Target, a recombinase family protein from Vibrio parahaemolyticus, possibly one domain of it: MEALLRFIQPGDHINVHSIDRLARNLKDLRMLIDEVTAKKCSIQFHKENLLFTSEKNTFQDLMLNMLGAVAEFERTIINERRLEGI
Starting binder, a nanobody: DVQLVESGGGLVNPGGSLRLSCAASGRSISNDMVGWFRQAPGKEREFVVAINSDDITFDAVSLEGRFTISRDNAKNTVYLQINSLRPEDTAVYYCASVLPERITNLKSLSDYDYWGQGTLVTVSS

Backbone model:
């Protein structure tokens, strides 16, 4: 949701019920989290129990990398289905 | 065009909880940014928490998560749940609303177009 990026200020904490309320795919989710933390804000997804802040964190980095890998795997599956349908 | 009325304030003991209501009339606030502010005696009005039309909420870490905002669009009402009350939470609490495209800083009083009259919360010391 790019609208919130317009008005958040350093030190703001953003609470979202679940990931699917904010992003339709993992690429968009990754980009939004990166932009929020770059602005020195934090974002929390309560259903998934995930918290992302501007401080470097091995767990946070692992989660973001895993989201990227899952998104690429989904793309590969979609391409294989398209080729089979020809 | 919109009128906001807060209610639910009162005298409470430290450690207690209280739920404030902000009822809107004149038009729906389901698409508005709605925030709660408070003004303690002798202090300036300050931001507490806000909620947008997608039920995303915004607060400051310094409030330690004791303030929870929620929205009931069927009743055109926004709530503030205050937990673990402390004497320093004693203040008049105000709700305020604004269309989201007009806001540039959630904490800026001048960004909010409509204000309620306030409800007093007193925490005994």
């Amino acid at each position: 949701m790019e609208a919130l990026l317009r008005f958040i200020q350093p030190g703001d904490h953003i609470n979202v019920h679940s990931i699917d309320r904010l992003a339709r795919n993992l690429k968009d989710l990754r980009m939004l989290i990166d932009e929020v933390t770059a602005k020195k804000c934090s974002i929390q997804f309560h259903k998934e129990n995930l918290l992302f802040t501007s401080e470097k964190n091995t767990f946070q980095d692992l989660m973001l990398n895993m989201l990227g890998a899952v998104a690429e795997f989904e793309r590969t599956i979609i391409n294989e289905r398209r080729l089979e349908g020809i | 065009d919109v009128q906001l009325v807060e209610s639910g304030g009162g005298l409470v003991n430290p450690g207690g909880s209280l739920r404030l209501s902000c009822a809107a009339s004149g038009r729906s606030i389901s698409n508005d940014m709605v925030g709660w502010f408070r003004q303690a005696p002798g202090k300036e009005r300050e931001f507490v928490v806000a909620i947008n039309s997608d039920d995303i909420t915004f607060d400051a870490v310094s409030l330690e998560g004791r303030f929870t905002i929620s929205r009931d669009n069927a009743k055109n009402t926004v709530y503030l749940q205050i937990n673990s009350l402390r004497p320093e939470d004693t203040a008049v609490y105000y709700c305020a609303s604004v269309l989201p495209e007009r806001i540039t800083n959630l904490k800026s009083l001048s960004d909010y177009d409509y204000w309620g009259q306030g409800t007093l919360v007193t925490v005994s010391s």

Residues are numbered sequentially along each chain as shown, not by an antibody scheme. The structures and the outcomes below are all computed, none measured: a model's own score for the interface stands in for binding.

In the starting model, the nanobody sits on a patch formed by one helix of the target, the loop after it and the strand that follows. The binder's CDR2 runs beside the target strand. Its Thr57 and Asp59 form backbone hydrogen bonds with target Asn15 and His13, and its Phe58 reaches into a greasy pocket of target Leu4, Phe7, Ile8 and Ile14. CDR3 covers the helix end and the loop: binder Ile103 and Leu106 rest against target Phe7, the backbones of Pro100 and Ile103 hydrogen-bond to target Arg6, and Lys107 forms a salt bridge with target Asp12. Met33 in CDR1 also touches Phe7. This design is the first parent.

Trial 1 makes the mutation Ile103→Leu in CDR3. The variant is more likely to bind than the parent, by the model, and becomes the new parent. Ile103 lies on target Phe7, with its backbone hydrogen-bonded to target Arg6. Leu103 keeps the Phe7 contact, while the Arg6 bond is absent from this model. Nearby, binder Leu106 gains a backbone hydrogen bond with Phe7. Leu and Ile are equally greasy and similar in size, so the gain probably comes from side-chain shape.

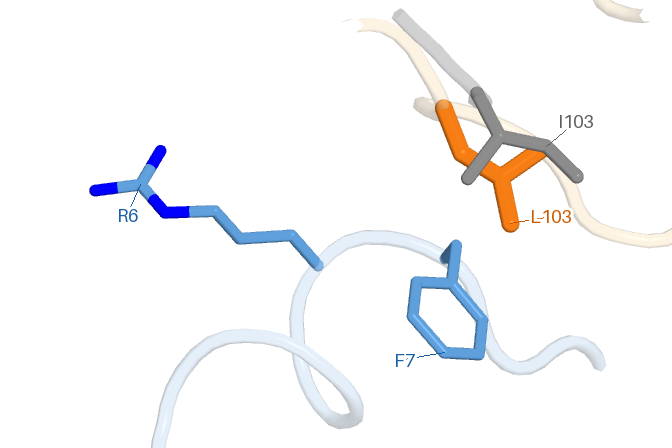
Ile103→Leu in close-up, with the old side chain in gray, the new one in orange and target residues Arg6 and Phe7 in blue. The close-ups each come from a single predicted structure, whose polar contacts are dashed; a bond that most other predictions lack is treated as absent in the text.

Trial 2 tests Asn105→Tyr, also in CDR3. By the model it is less likely to bind, and the parent stays. Asn105 sits against target Gln9. Tyr105 still touches Gln9 and adds target Phe7, while binder Ile56 picks up target Leu4. More contact does not mean a better prediction here; a likely reason is that the mutation gives up a small polar amide beside a polar target residue.

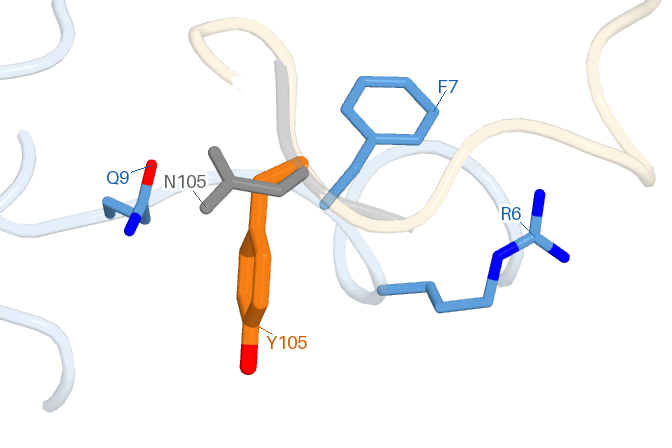
Asn105→Tyr beside target residues Arg6, Phe7 and Gln9.

Trial 3 brings Lys107→Glu, a reversal of charge near the end of CDR3. The model rates it more likely to bind than the parent, so it is carried forward. Lys107 has a salt bridge with target Asp12 and a side-chain hydrogen bond to the backbone of target Pro10. Glu107 has neither: it lies against target Gln9, with its negative charge close to that of Asp12. Simple electrostatics would predict a loss, so these contacts do not explain the gain.

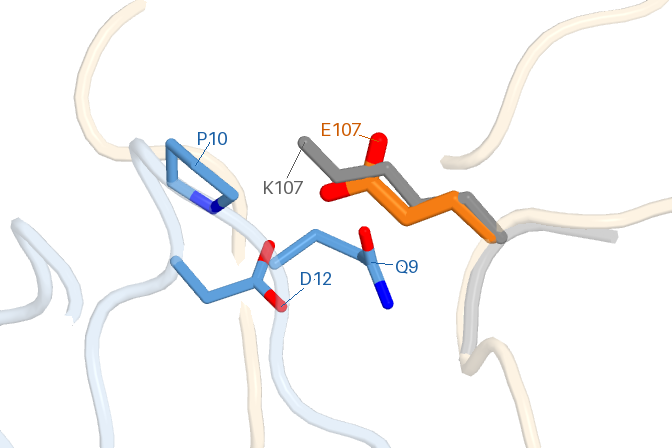
Lys107→Glu near target residues Gln9, Pro10 and Asp12.

Trial 4 turns to CDR1 with Met33→Phe. The result is less likely to bind, by the model, and the parent is kept. Both Met33 and Phe33 rest on target Phe7, and in the variant binder Leu106 also reaches target Ile8. Greasy contact is therefore not what is lost. Perhaps the stiff ring fits this spot less well than the flexible Met chain.

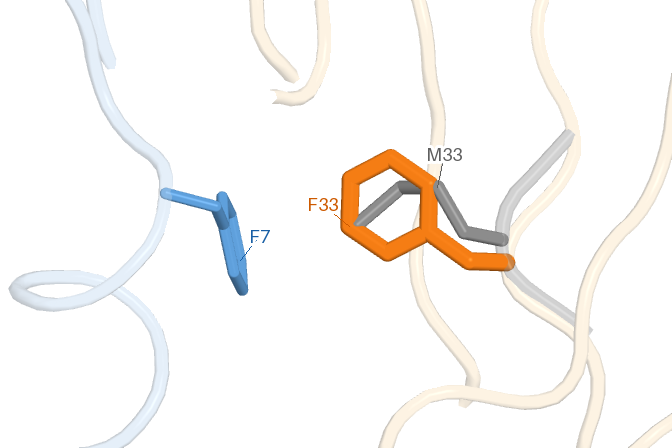
Met33→Phe facing target residue Phe7.

Trial 5 replaces a greasy CDR3 residue with a polar one, Leu106→Asn. It is much less likely to bind, by the model, and is not kept. In the parent, Leu106 covers target Phe7 and shares a backbone hydrogen bond with it. With Asn106 the model no longer settles on a trustworthy placement, so no new contacts can be read. A polar side chain is probably a poor partner for the Phe7 ring.

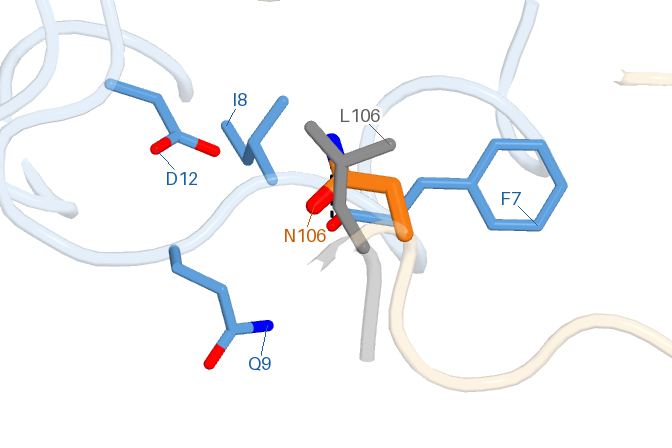
Leu106→Asn, with target residues Phe7, Ile8, Gln9 and Asp12 drawn.

Trial 6 returns to position 105 with Asn105→Val. This variant is much less likely to bind than the parent, by the model, and is dropped. In the current parent, Asn105 both touches target Gln9 and hydrogen-bonds to it. Val has no polar group in its side chain to offer Gln9, which may be why confidence in the binding position collapses.

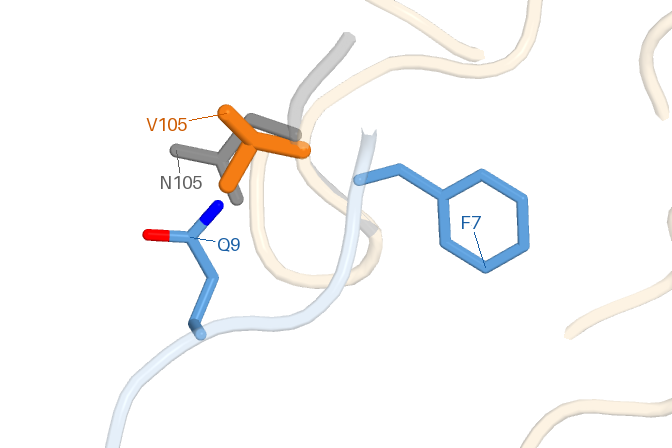
Asn105→Val laid onto the earlier design's pose, near target residues Phe7 and Gln9.

Trial 7 is a small trim in CDR2, Thr57→Ser. The model sees the variant as about as likely to bind as the parent, which stays. Thr57 pairs with target Asn15 through a backbone hydrogen bond and has a further hydrogen bond to it. Ser57 shows the same set. Ser keeps the hydroxyl and loses only a methyl group, which seems to count for little here.

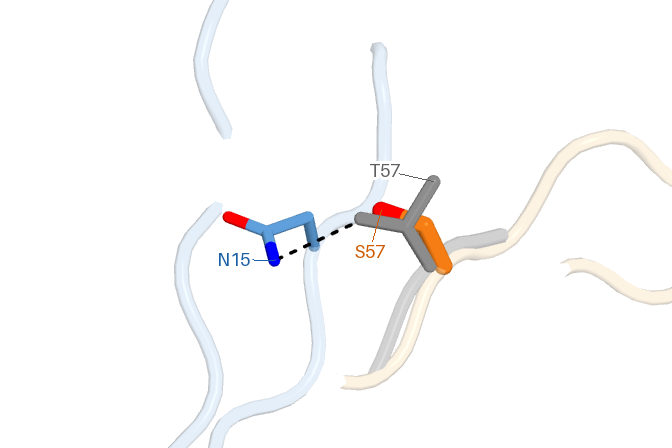
Thr57→Ser beside target residue Asn15.

Trial 8 removes a negative charge from CDR2 with Asp55→Asn. The prediction hardly moves: the variant is neither more nor less likely to bind, by the model, and the parent remains. Before and after, residue 55 only grazes target Asn15. With so little contact, the charge probably has little to act on.

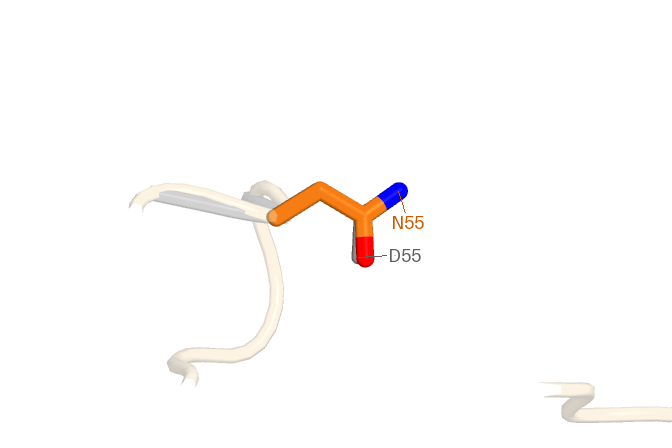
Asp55→Asn in CDR2, with no target residue close enough to be drawn.

Trial 9 puts an aromatic residue at the position changed in the first trial, Leu103→Tyr. By the model it is much less likely to bind, and the parent is retained. In the parent, Leu103 lies on target Phe7 and its backbone hydrogen-bonds to target Arg6, a bond that is present again in this model. With Tyr103 no reliable placement emerges. The broad, flat ring may not fit where the compact Leu does.

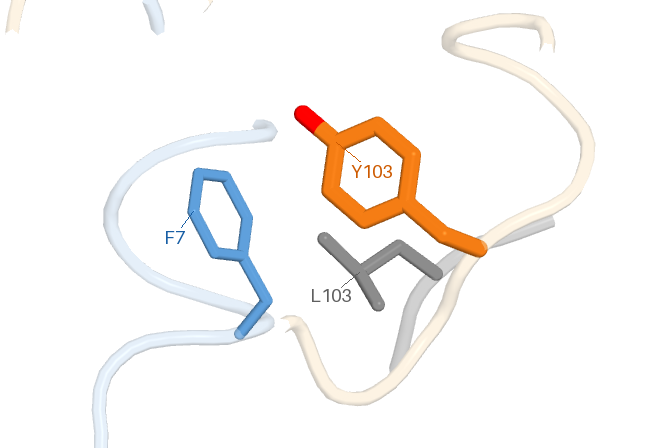
Leu103→Tyr near target residue Phe7.

Trial 10 tries the ring without the hydroxyl, Leu103→Phe. This too is much less likely to bind than the parent, by the model, and goes no further. Phe103 still touches target Phe7, but the backbone hydrogen bond to target Arg6 is missing. That bond was also missing when Leu103 first came in, so its absence alone is a weak explanation. The ring's size and shape are again the likelier problem.

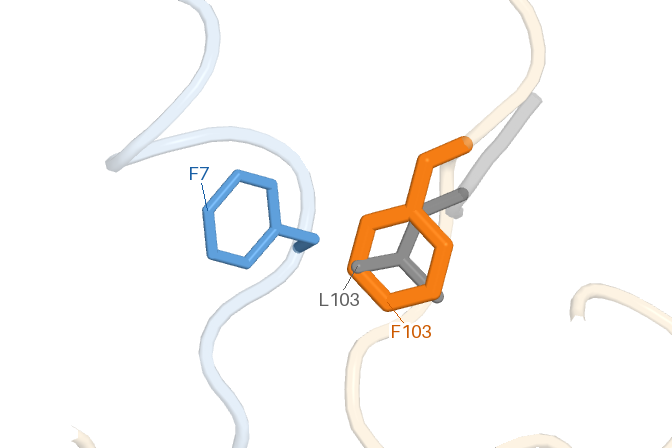
Leu103→Phe near target residue Phe7.

Trial 11 lengthens an acidic side chain in CDR2, Asp54→Glu. The variant is about equally likely to bind, by the model, and the parent is unchanged. Neither Asp54 nor Glu54 holds a lasting contact with the target. The charge is the same and the chain only slightly longer, so a flat result is what one would expect.

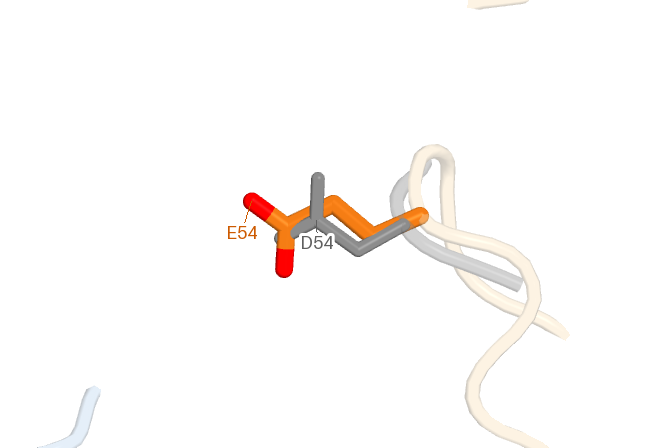
Asp54→Glu in CDR2, with no target residue close enough to be drawn.

Trial 12 makes the mutation Asp59→Thr, on the CDR2 stretch beside the target strand. Its predicted chance of binding is level with the parent's, and the parent stays. Asp59 pairs with target His13 through the backbone, lies against it, and hydrogen-bonds to target Asn15. Thr59 keeps both His13 contacts and loses the Asn15 bond. That bond appears to add little to the prediction.

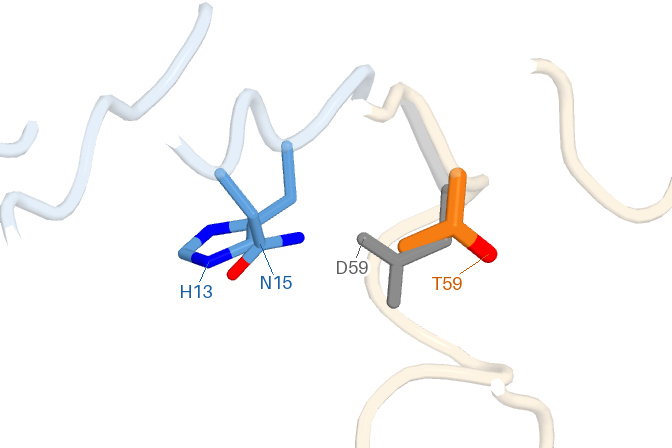
Asp59→Thr beside target residues His13 and Asn15.

Trial 13 places a smaller, more polar ring in CDR3, Leu103→His. It is much less likely to bind, by the model, and is set aside. The parent's Leu103 contacts with target Phe7 and Arg6 cannot be traced in the variant, which has no dependable placement. His is aromatic like Tyr and Phe, and more polar than Leu; either trait could hurt beside Phe7.

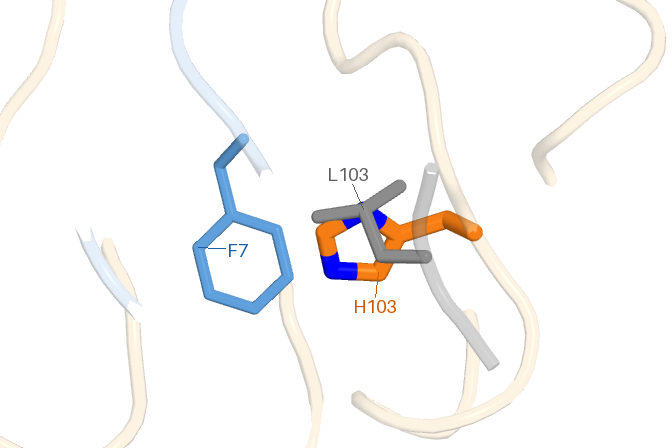
Leu103→His near target residue Phe7.

Trial 14 shortens the other Phe7 neighbor, Leu106→Ser. The model makes it much less likely to bind than the parent, which is kept. Leu106 gives target Phe7 a greasy surface and a backbone hydrogen bond; with Ser106 the model finds no placement it can stand behind. Ser is small and polar, so it probably leaves Phe7 poorly covered.

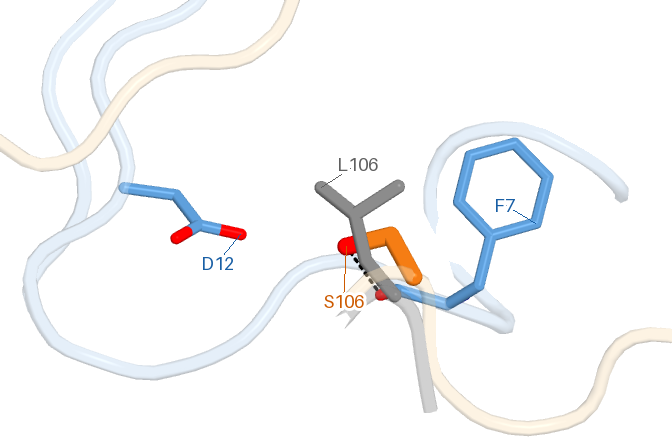
Leu106→Ser near target residues Phe7 and Asp12.

Trial 15 gives position 59 a neutral near-twin, Asp59→Asn. The variant is as likely to bind as the parent, by the model, so nothing is carried forward. Asn59 retains the backbone pairing and contact with target His13, as well as the hydrogen bond to target Asn15. The negative charge itself seems to matter little.

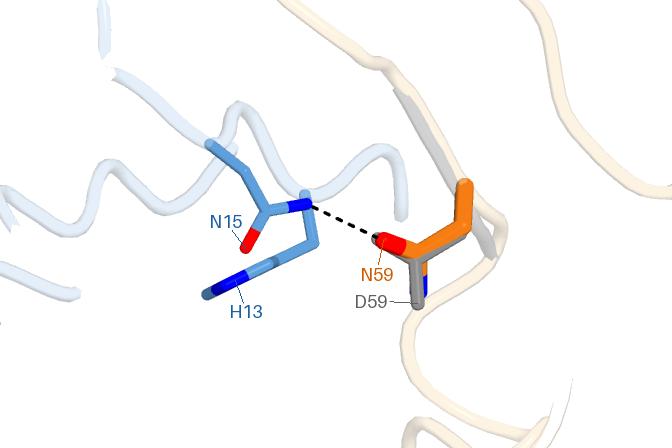
Asp59→Asn beside target residues His13 and Asn15.

Trial 16 tests a larger greasy residue at position 105, Asn105→Leu. It is much less likely to bind, by the model, and the parent stands. Asn105 touches target Gln9 and hydrogen-bonds to it; the model cannot place the Leu105 variant with confidence. Like Val, Leu lacks a polar group for Gln9, a plausible reason for the drop.

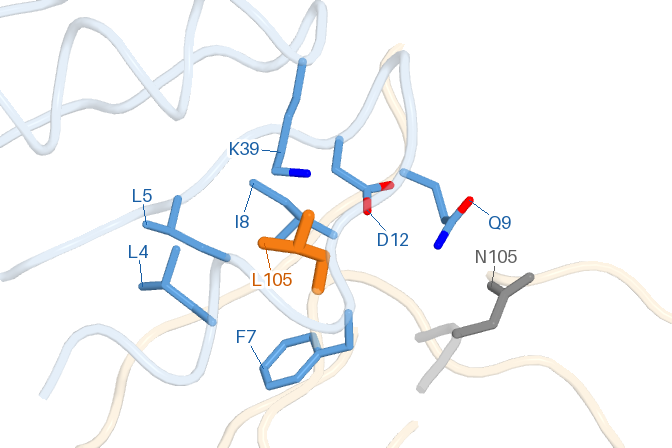
Asn105→Leu laid onto the earlier design's pose, with target residues Leu4, Leu5, Phe7, Ile8, Gln9, Asp12 and Lys39 drawn.

The best design is therefore the parent left by trial 3, which carries Ile103→Leu plus Lys107→Glu. It is more likely to bind than the starting nanobody, by the model, though its predicted interface earns only moderate confidence.

Final binder: DVQLVESGGGLVNPGGSLRLSCAASGRSISNDMVGWFRQAPGKEREFVVAINSDDITFDAVSLEGRFTISRDNAKNTVYLQINSLRPEDTAVYYCASVLPERLTNLESLSDYDYWGQGTLVTVSS

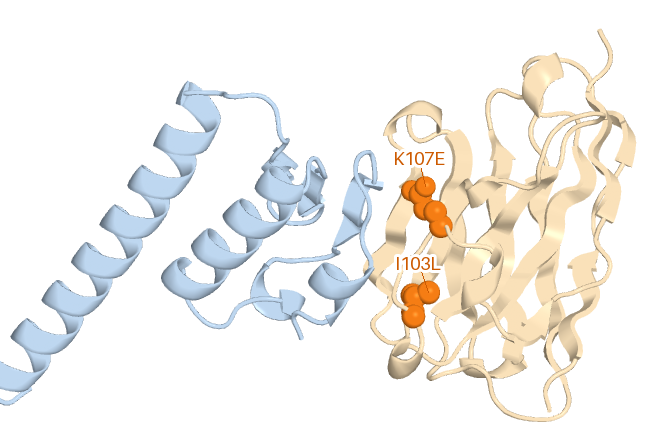
The whole final complex, with the target in pale blue, the binder in pale orange and the side chains that differ from the start as orange spheres.

For this target, the predictions favor a binder whose CDR3 covers Phe7 with compact, greasy side chains. Position 103 does best with Leu: Ile is weaker, and the rings of Tyr, Phe and His are far worse. Position 106 needs Leu rather than the polar Asn or Ser. Position 105, facing Gln9, favors Asn; Tyr costs something, Val and Leu much more. In CDR1, Met33 is preferred to Phe.

CDR2 is more forgiving at the positions tried. Thr57 and Asp59 pair with the target strand through their backbones, and modest side-chain changes there leave the prediction level, as they do at Asp54 and Asp55, on the margin. Phe58 fills the greasy pocket in the models, but no trial tests it.

Glu at 107 is favored over Lys despite the nearby Asp12. With only one substitution tried and no explanation in the contacts, it is a result to note, not a rule about charge.